The target is the cytoplasmic dynein intermediate light chain DYN3 of Saccharomyces cerevisiae.

Target sequence: MDNCNAWDKLLSQNESTINSTETATITAIIYSPSSKTLHQFINICFPEGSNSILDTTLINYATIGWTNDLKENYSVDVYTLIRNTDDALDLLKPFLQEHSSKVRWLILLDWTLNDQKLWLNELSYAFNKIKQLNDDNEFSVWCLNSGEILNLQRHTTVWQSVHIDFILQTLRSFCYFNDSSLFYICEDHTEEKREEAQRLKYQELLKHFCEDRDMKDHIEMVKRSEILIPKGCDSIGLIKTVDERFEPTEVKEQHFLARYMDFIPTIDKIREDRKTTSGIDLDKLYPLEVFKVNIQEELGKMFAKYRENSRI

Starting nanobody, numbered sequentially along the chain: QVQLQESGGGLVQPGGSLRLSCAASGMLFRSNNMYWVRQAPEKGLEWVSTISSSGGYSYYKESVKGRFTVSRDNAKNTLYLQMNSLKPEDAAQYYCATRKMHYKGDEFEYRGQGTQVTVSS

Structure prediction before any mutation:
């Protein structure tokens, strides 16, 4: 009975106008680096959840109905989780133990957080941990605010096209070998009609992903800020069309992480909204030599110290 | 100065074939990925095909995959596009291009005058 009470407490803290009477059920988990990134994703890609997913806690739950472009109705059980520790995914363990169907994972990255050095390590950890926690997973990686790619080029001599392409080829290779989709979300806020069309495209893409529908009409591999690569649509050869000197199979190797982190330009500060979700200074956790230590052990030590300040 | 000269366009019937060429000068051709792009009247620029610097890897717009073949001859500094089973929607001005990220965005650059492909019955 105590396990049911823990979940009831989480649901009662975040309960909203949930409608749960739909005919077919989809389970989706949104794994976000920050509350702001999560809200952006919902507003752009998942407006049906805007009134039901209130971002006041580390974990949130809602049941949301949606209708797709074929006029089919679905019930979507959505969990949201802000990643602030390497133990964050363990908060979903009670749910995953009672759940027997496929889980759709929407793992968010955000180009504006200045944390690109951390991306490969965070994805590797998340995918490995999720596979340990649950057997039947469908993965997708969603990179928000990819228009920042142009700002990085425009306003600094540090970021060059070779760095942008290296990150892209790394993410494509990682997703290819882990059977994951990869989607860049880029919005142009300067023209309302274009913004609306972009949002409708991303909303349709999300529904196709969750409904296990064919997404071949949504492929974009050329426009660097608008990349859309559904699972199964990439290949080693296609990845090498970006820069054939990049070797995709090396992304699977343990020592590649060090080369990835060394090649990505040094970031002076990770954005404050990433830090405020955890109260942890990520700049202090991820020095330039962080790959020479067990990153997961160091994060665990720091978060354990933070939690010990709490009384029983 | 980079110069690109397209040729080989013309009028064909649906189902016909054309081979486009692009002669490049003023650049280190073998060190650059090359691209075919096209523009139909009152439409924006549309990417058609990519080929890697060695010619070992290529990528195609879905609507032309299986019908078009991009190739290059690095000894002659020439890019080719073999177009088979042409459709009316393939009618456009075709350009070869390089690619450069610059202060206004990530754009295809160094197009010549292009070569016109017309498909009519």
């Amino acid at each position: 009975m105590d396990n049911c009470n823990a979940w009831d407490k989480l649901l009662s803290q975040n309960e909203s106008t949930i409608n749960s009477t739909e005919t077919a059920t989809i389970t989706a988990i949104i794994y976000s680096p920050s509350s702001k990134t999560l809200h952006q994703f919902i507003n752009i890609c998942f407006p049906e959840g805007s009134n039901s997913i209130l971002d006041t806690t580390l974990i949130n739950y809602a049941t949301i109905g949606w209708t797709n472009d074929l006029k089919e109705n679905y019930s979507v059980d959505v969990y949201t989780l802000i990643r602030n520790t390497d133990d964050a995914l363990d908060l979903l363990k009670p749910f995953l133990q009672e759940h027997s169907s496929k889980v759709r994972w929407l793992i968010l990255l955000d180009w504006t957080l200045n944390d690109q050095k951390l991306w490969l390590n965070e994805l590797s950890y998340a995918f490995n941990k999720i596979k340990q926690l649950n057997d039947d997973n469908e993965f997708s990686v969603w990179c928000l605010n990819s228009g920042e790619i142009l700002n990085l080029q425009r306003h600094t001599t540090v970021w060059q096209s070779v760095h942008i392409d290296f990150i892209l080829q790394t993410l494509r290779s990682f997703c290819y070998f882990n059977d994951s989709s990869l989607f860049y979300i880029c919005e142009d806020h300067t023209e309302e009609k274009r913004e609306e069309a972009q949002r409708l495209k991303y909303q349709e893409l999300l529904k196709h992903f969750c409904e296990d529908r064919d997404m071949k009409d949504h492929i974009e591999m050329v426009k660097r800020s608008e990349i859309l690569i559904p699972k199964g649509c990439d290949s080693i050869g296609l990845i090498k069309t970006v820069d054939e000197r990049f070797e995709p199979t090396e992304v699977k190797e343990q020592h590649f992480l060090a080369r990835y982190m060394d090649f990505i330009p040094t970031i002076d500060k990770i954005r404050e909204d990433r830090k405020t979700t955890s109260g942890i200074d990520l700049d202090k956790l991820y020095p330039l030599e962080v790959f020479k230590v067990n990153i997961q052990e160091e994060l665990g030590k720091m978060f354990a110290k933070y939690r010990e300040n709490s009384r029983i | 100065q980079v110069q690109l000269q397209e040729s080989g366009g013309g009028l064909v019937q649906p189902g016909g074939s054309l081979r486009l060429s692009c002669a490049a000068s003023g650049m280190l051709f073998r060190s650059n990925n090359m691209y075919w792009v096209r523009q139909a009247p009152e439409k924006g620029l549309e990417w058609v095909s990519t080929i890697s610097s060695s010619g070992g890897y290529s990528y195609y717009k879905e609507s032309v995959k299986g019908r078009f073949t991009v190739s290059r001859d690095n000894a002659k500094n020439t890019l080719y596009l073999q177009m088979n089973s042409l459709k009316p929607e393939d009618a456009a001005q075709y350009y070869c291009a390089t690619r450069k990220m610059h202060y206004k965005g990530d754009e295809f650059e160094y197009r010549g005058q292009g070569t016109q492909v017309t498909v009519s019955s």

All structures and binding effects here are computed rather than measured, and may be mistaken.

## N33V+R99W

Binder Asn33 in CDR1 hydrogen-bonds to the backbone of target Thr241 and Val242. Binder Arg99 in CDR3 bonds to the backbone of target Val222 and rests against Val222 and Arg224. Following N33V+R99W, the complex shows severely impaired predicted binding. No reliable pose emerges. Losing bonds to the target backbone is a plausible cause, though neither substitution can be singled out.

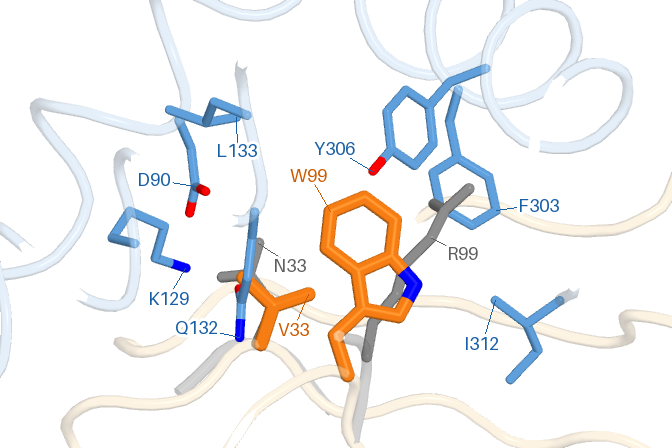
N33V+R99W, with the old binder overlaid on the new pose, old side chains in gray, new ones in orange, and target residues including Lys129, Phe303 and Tyr306 in blue. Each close-up shows one of several predicted models, with close polar atoms joined by dashes; the text follows the consensus of the predictions, so the two can differ.

## R99Q

This mutant changes only binder Arg99, removing a positive charge that sits close to target Arg224. Predicted binding after R99Q deteriorates sharply. The binder cannot be placed with confidence. Arginine's reach to the target's Val222 backbone probably outweighs any repulsion, and glutamine may be too short to replace it. The starting design remains the running best.

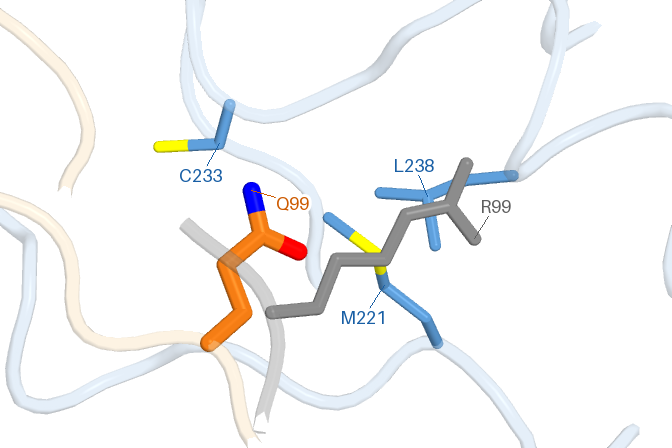
R99Q, with the old binder overlaid on the new pose, and target Met221, Cys233 and Leu238.

## M27F+K104T

Neither binder Met27 in CDR1 nor Lys104 in CDR3 makes a steady contact with the target. Predicted affinity for the M27F+K104T variant goes up greatly, and it becomes the running best. Phe27 still has no consistent partner, and Thr104 only grazes target Leu150. The pose shifts, and binder Arg99 loses its packing against target Val222, as does binder Met101 against target Ile149 and Gln153. These contacts do not explain the gain or show which substitution supplies it.

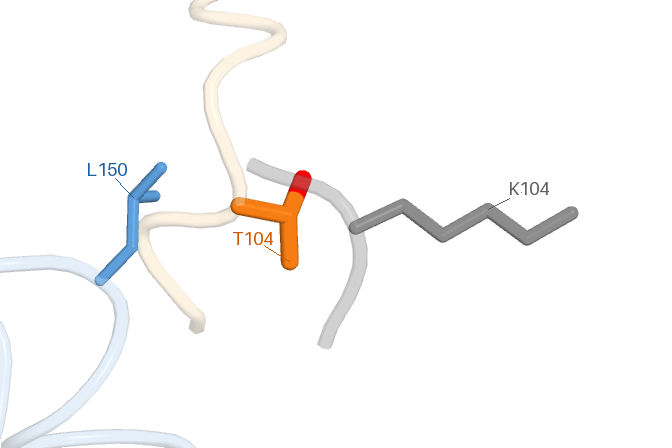
K104T beside target Leu150.

## F108D

Binder Phe108 in CDR3 lies against target Val222. Following F108D, the modelled complex shows greatly impaired binding. There is no dependable pose to inspect. Binder Trp47 and Tyr59 also surround this valine, so aspartate likely removes nonpolar packing and brings a charge into a patch poorly suited to it.

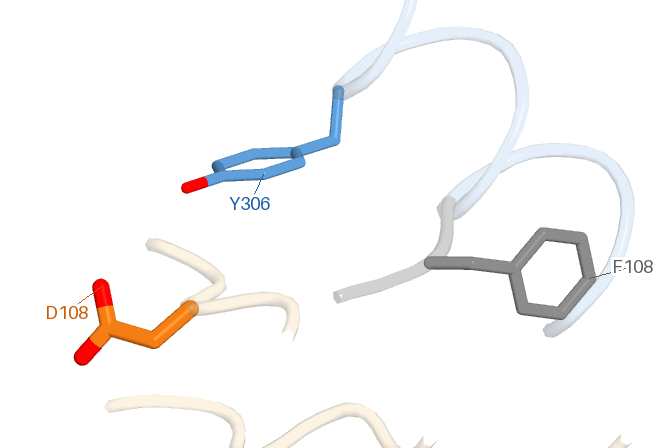
F108D, with the old binder overlaid on the new pose, and target Tyr306.

## H102E+E107I

In the running best, binder His102 brushes target Gln153 and Ser161. Binder Glu107, also in CDR3, lies along target Lys223 and Arg224, forming a salt bridge with the arginine and a hydrogen bond to its backbone. Computed binding after H102E+E107I deteriorates severely. No convincing pose is found. Isoleucine can make neither polar interaction, which could account for the loss, although Glu102 may contribute.

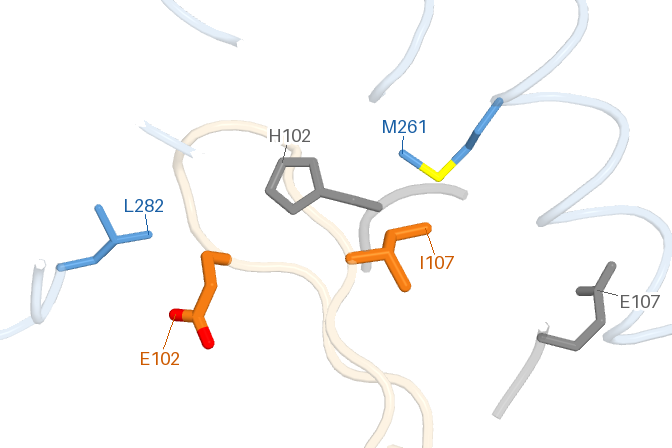
H102E+E107I, with the old binder overlaid on the new pose, and target Met261 and Leu282.

## M101S+H102Q

In CDR3, binder Met101 hydrogen-bonds through its backbone to target Ser161, while its neighbor His102 makes only glancing contacts. Predicted affinity for the M101S+H102Q variant goes up slightly, and both substitutions carry forward. Ser101 keeps the existing bond and adds a backbone-to-backbone bond with Ser161, and Gln102 bonds to the backbone of target Gln153. The loop may sit a little more snugly, through either substitution or both.

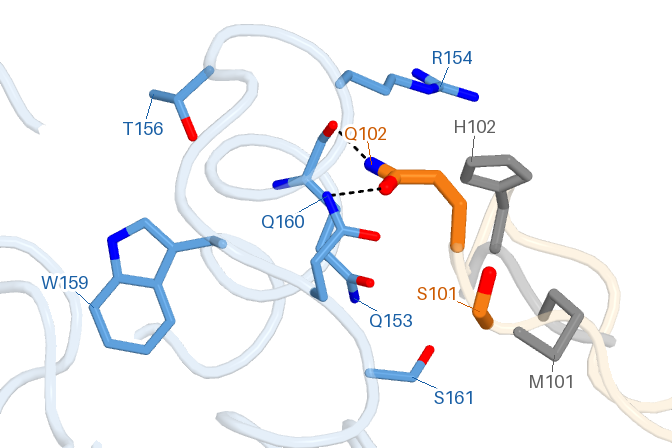
M101S+H102Q with target residues including Gln153, Trp159, Gln160 and Ser161.

## S101N

Binder Ser101 holds target Ser161 through its main chain. Following S101N, the complex shows essentially unchanged predicted binding, and serine stays. Asn101 preserves those bonds and adds one to target Gln160, while the backbone of binder Thr104 bonds to target Arg154. New hydrogen bonds often just replace bonds to water, which may be why these bring no clear benefit.

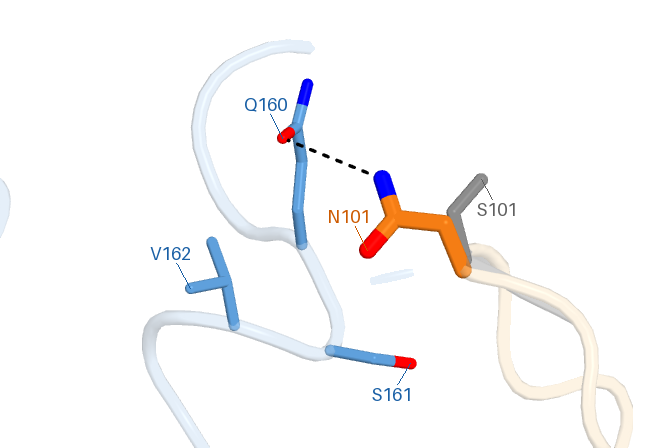
S101N with target Gln160, Ser161 and Val162.

## E107Q

This substitution keeps roughly the shape of binder Glu107 but removes the charge that pairs with target Arg224. Predicted binding after E107Q deteriorates, so glutamate is retained. Gln107 has no lasting target contact. Nearby, binder Gln102, Tyr103 and Thr104 find new hydrogen bonds, but Tyr103 loses its packing against target Leu150 and its bond to Gln153. The charge appears to anchor this part of CDR3, consistent with the H102E+E107I result.

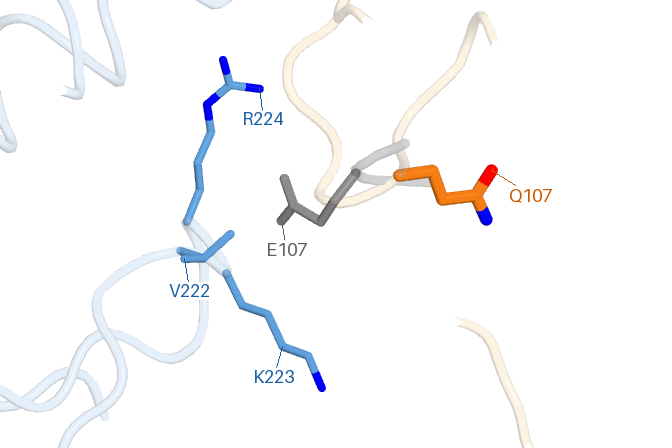
E107Q with target Val222, Lys223 and Arg224.

## T50N+T104Y

Binder Thr50 in CDR2 lightly touches target Thr241, and binder Thr104 skims target Leu150 and Arg154. Predicted affinity for the T50N+T104Y variant goes down steeply. Asn50 remains marginal, whereas Tyr104 packs against target Ile149, Gln153, Ser161, Ile164 and Arg224 and hydrogen-bonds to Asp165. The pose shifts, however, and binder Ser101 loses its backbone pairing with target Ser161, and binder Tyr103 its bond to target Gln153. The large ring may gain its contacts by displacing the loop, though its effect is not separated from that of Asn50.

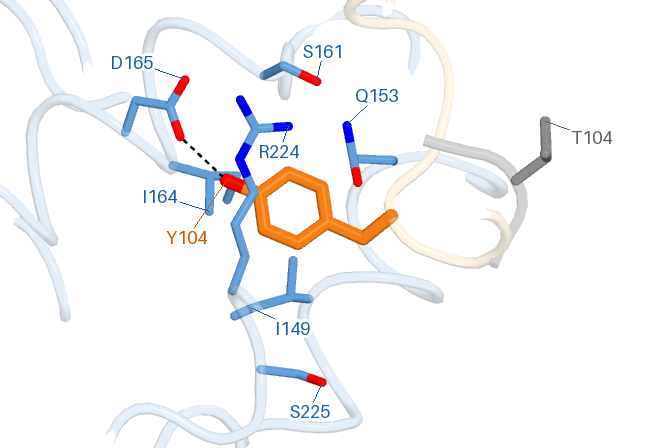
T104Y, with the old binder overlaid on the new pose, and target residues including Ile149, Gln153, Asp165 and Arg224.

## S54Y

Binder Ser54 hydrogen-bonds to target Glu244 through both its hydroxyl and its backbone, alongside CDR2 neighbors Ser52 and Ser53. Following S54Y, the complex shows much weaker predicted binding. Tyr54 keeps the backbone bond and leans on target Glu244 and Ile312, but the side-chain bond is gone. The pose moves, costing binder Ser53 its bonds to Glu244 and binder Ser101 its backbone pairing. Tyrosine is probably too bulky for the tight polar cradle around this carboxylate.

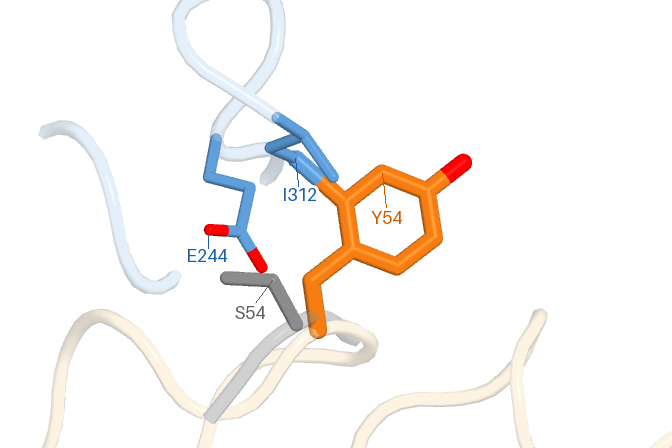
S54Y with target Glu244 and Ile312.

## S101H

This mutant puts a ring at binder Ser101, whose backbone pairs with target Ser161. Modelled binding after S101H remains comparable, and the running best is unchanged. His101 keeps the pairing, bonds to the backbone of target Lys292 and contacts Lys292 and Val293, while binder Ser53 loses its side-chain bond to target Glu244. Serine, asparagine and histidine fare alike, suggesting that the main chain matters most here.

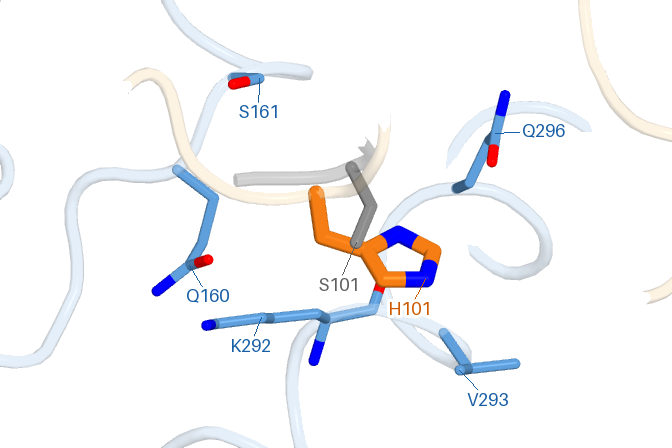
S101H with target residues including Ser161, Lys292 and Val293.

## S58T+K100G

Binder Ser58 in CDR2 only just reaches target Leu238 and Thr241, and binder Lys100 in CDR3 grazes target Ser161 and Arg224. Predicted affinity for the S58T+K100G variant goes up, making it the running best. Thr58 keeps the same faint contacts, Gly100 brushes only Ser161, and binder Tyr103 now packs against Arg224. Removing a positive charge near that arginine, or giving the loop more freedom to bend, could help, but Thr58 may share the credit.

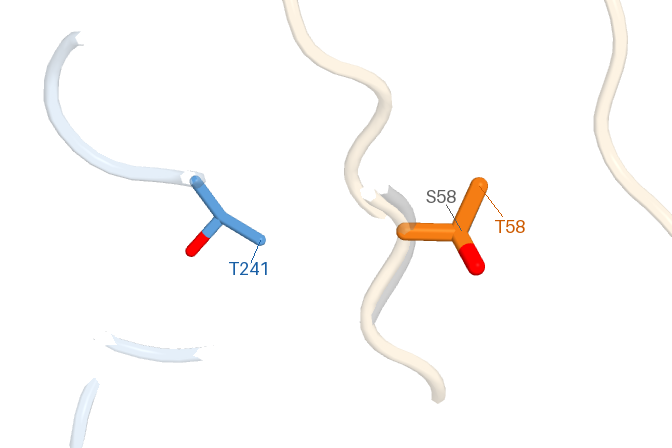
S58T beside target Thr241.

## S54N+T58W

Binder Ser54 helps hold target Glu244, while binder Thr58 sits at the fringe of target Leu238 and Thr241. Following S54N+T58W, the complex shows impaired predicted binding, and neither substitution is kept. Asn54 maintains the bonds to Glu244, and Trp58 makes little contact despite its size. Over in CDR3, binder Glu107 loses its packing and salt bridge with target Arg224. That loss may explain the decline, though it is unclear which substitution causes it.

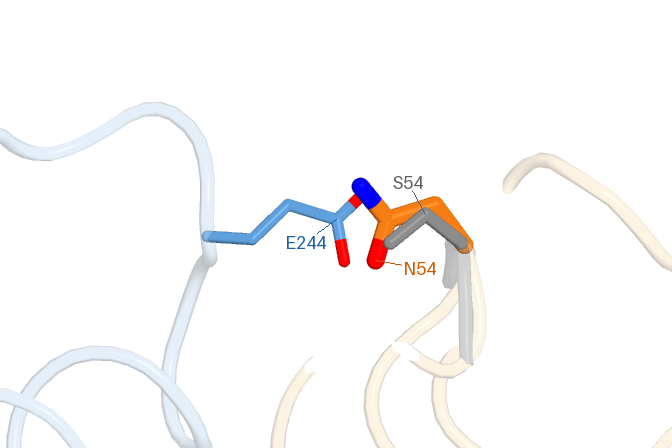
S54N beside target Glu244.

## S52K+S54H

Binder Ser52 and Ser54 both hydrogen-bond to target Glu244, and Ser52 also packs against it. Expected binding after S52K+S54H deteriorates drastically. No trustworthy pose results. Although lysine complements glutamate in charge, the larger side chains probably cannot fit where the serines do. Their separate effects are unknown.

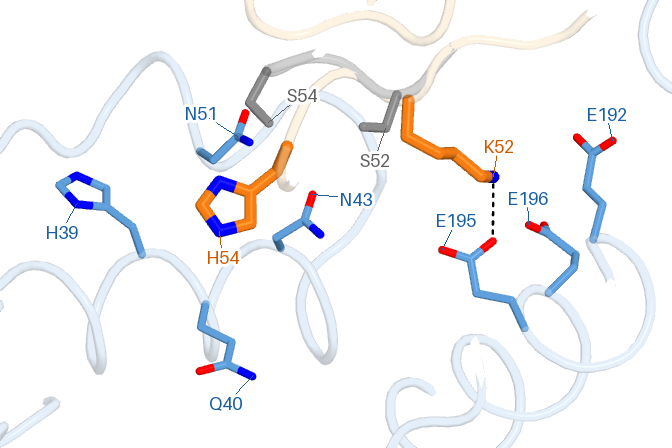
S52K+S54H, with the old binder overlaid on the new pose, and target residues including His39, Glu192, Glu195 and Glu196.

## What the predictions favor

The overall best design carries M27F+S58T+K100G+M101S+H102Q+K104T. It has a confidently modelled interface and is predicted to bind far better than the starting nanobody.

Final sequence: QVQLQESGGGLVQPGGSLRLSCAASGFLFRSNNMYWVRQAPEKGLEWVSTISSSGGYTYYKESVKGRFTVSRDNAKNTLYLQMNSLKPEDAAQYYCATRGSQYTGDEFEYRGQGTQVTVSS

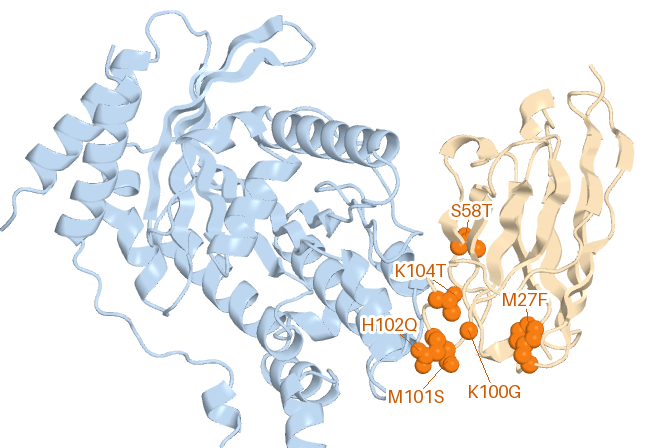
The whole final complex, with the target in pale blue, the binder in pale orange and the side chains that differ from the start as orange spheres.

Around target Glu244, the predictions favor small hydrogen-bond donors, namely binder Ser52, Ser53 and Ser54. Next to them, binder Tyr57 covers target Gly237, Lys240 and Thr241, and binder Asn33 offers an amide to the target backbone. Target Val222 is best served by aromatic packing from binder Trp47, Tyr59 and Phe108, with the long Arg99 reaching its backbone. Of these aromatics, only Phe108 is tested by substitution.

At target Arg224, the predictions favor a negative charge at binder position 107, with the ring of binder Tyr103 lying against the arginine and target Ile149 and Leu150. Binder position 101 accepts several polar side chains, each keeping the backbone paired with target Ser161. Small residues at binder positions 100 and 104 accompany the clearest gains, although each arrives with a second substitution.

The predictions argue against bulk in the CDR2 serine cluster, aspartate in place of Phe108, and neutral replacements for Arg99 or Glu107. Added contacts are no assurance of better predicted binding, especially when they displace the hydrogen bonds that CDR2 and CDR3 already make.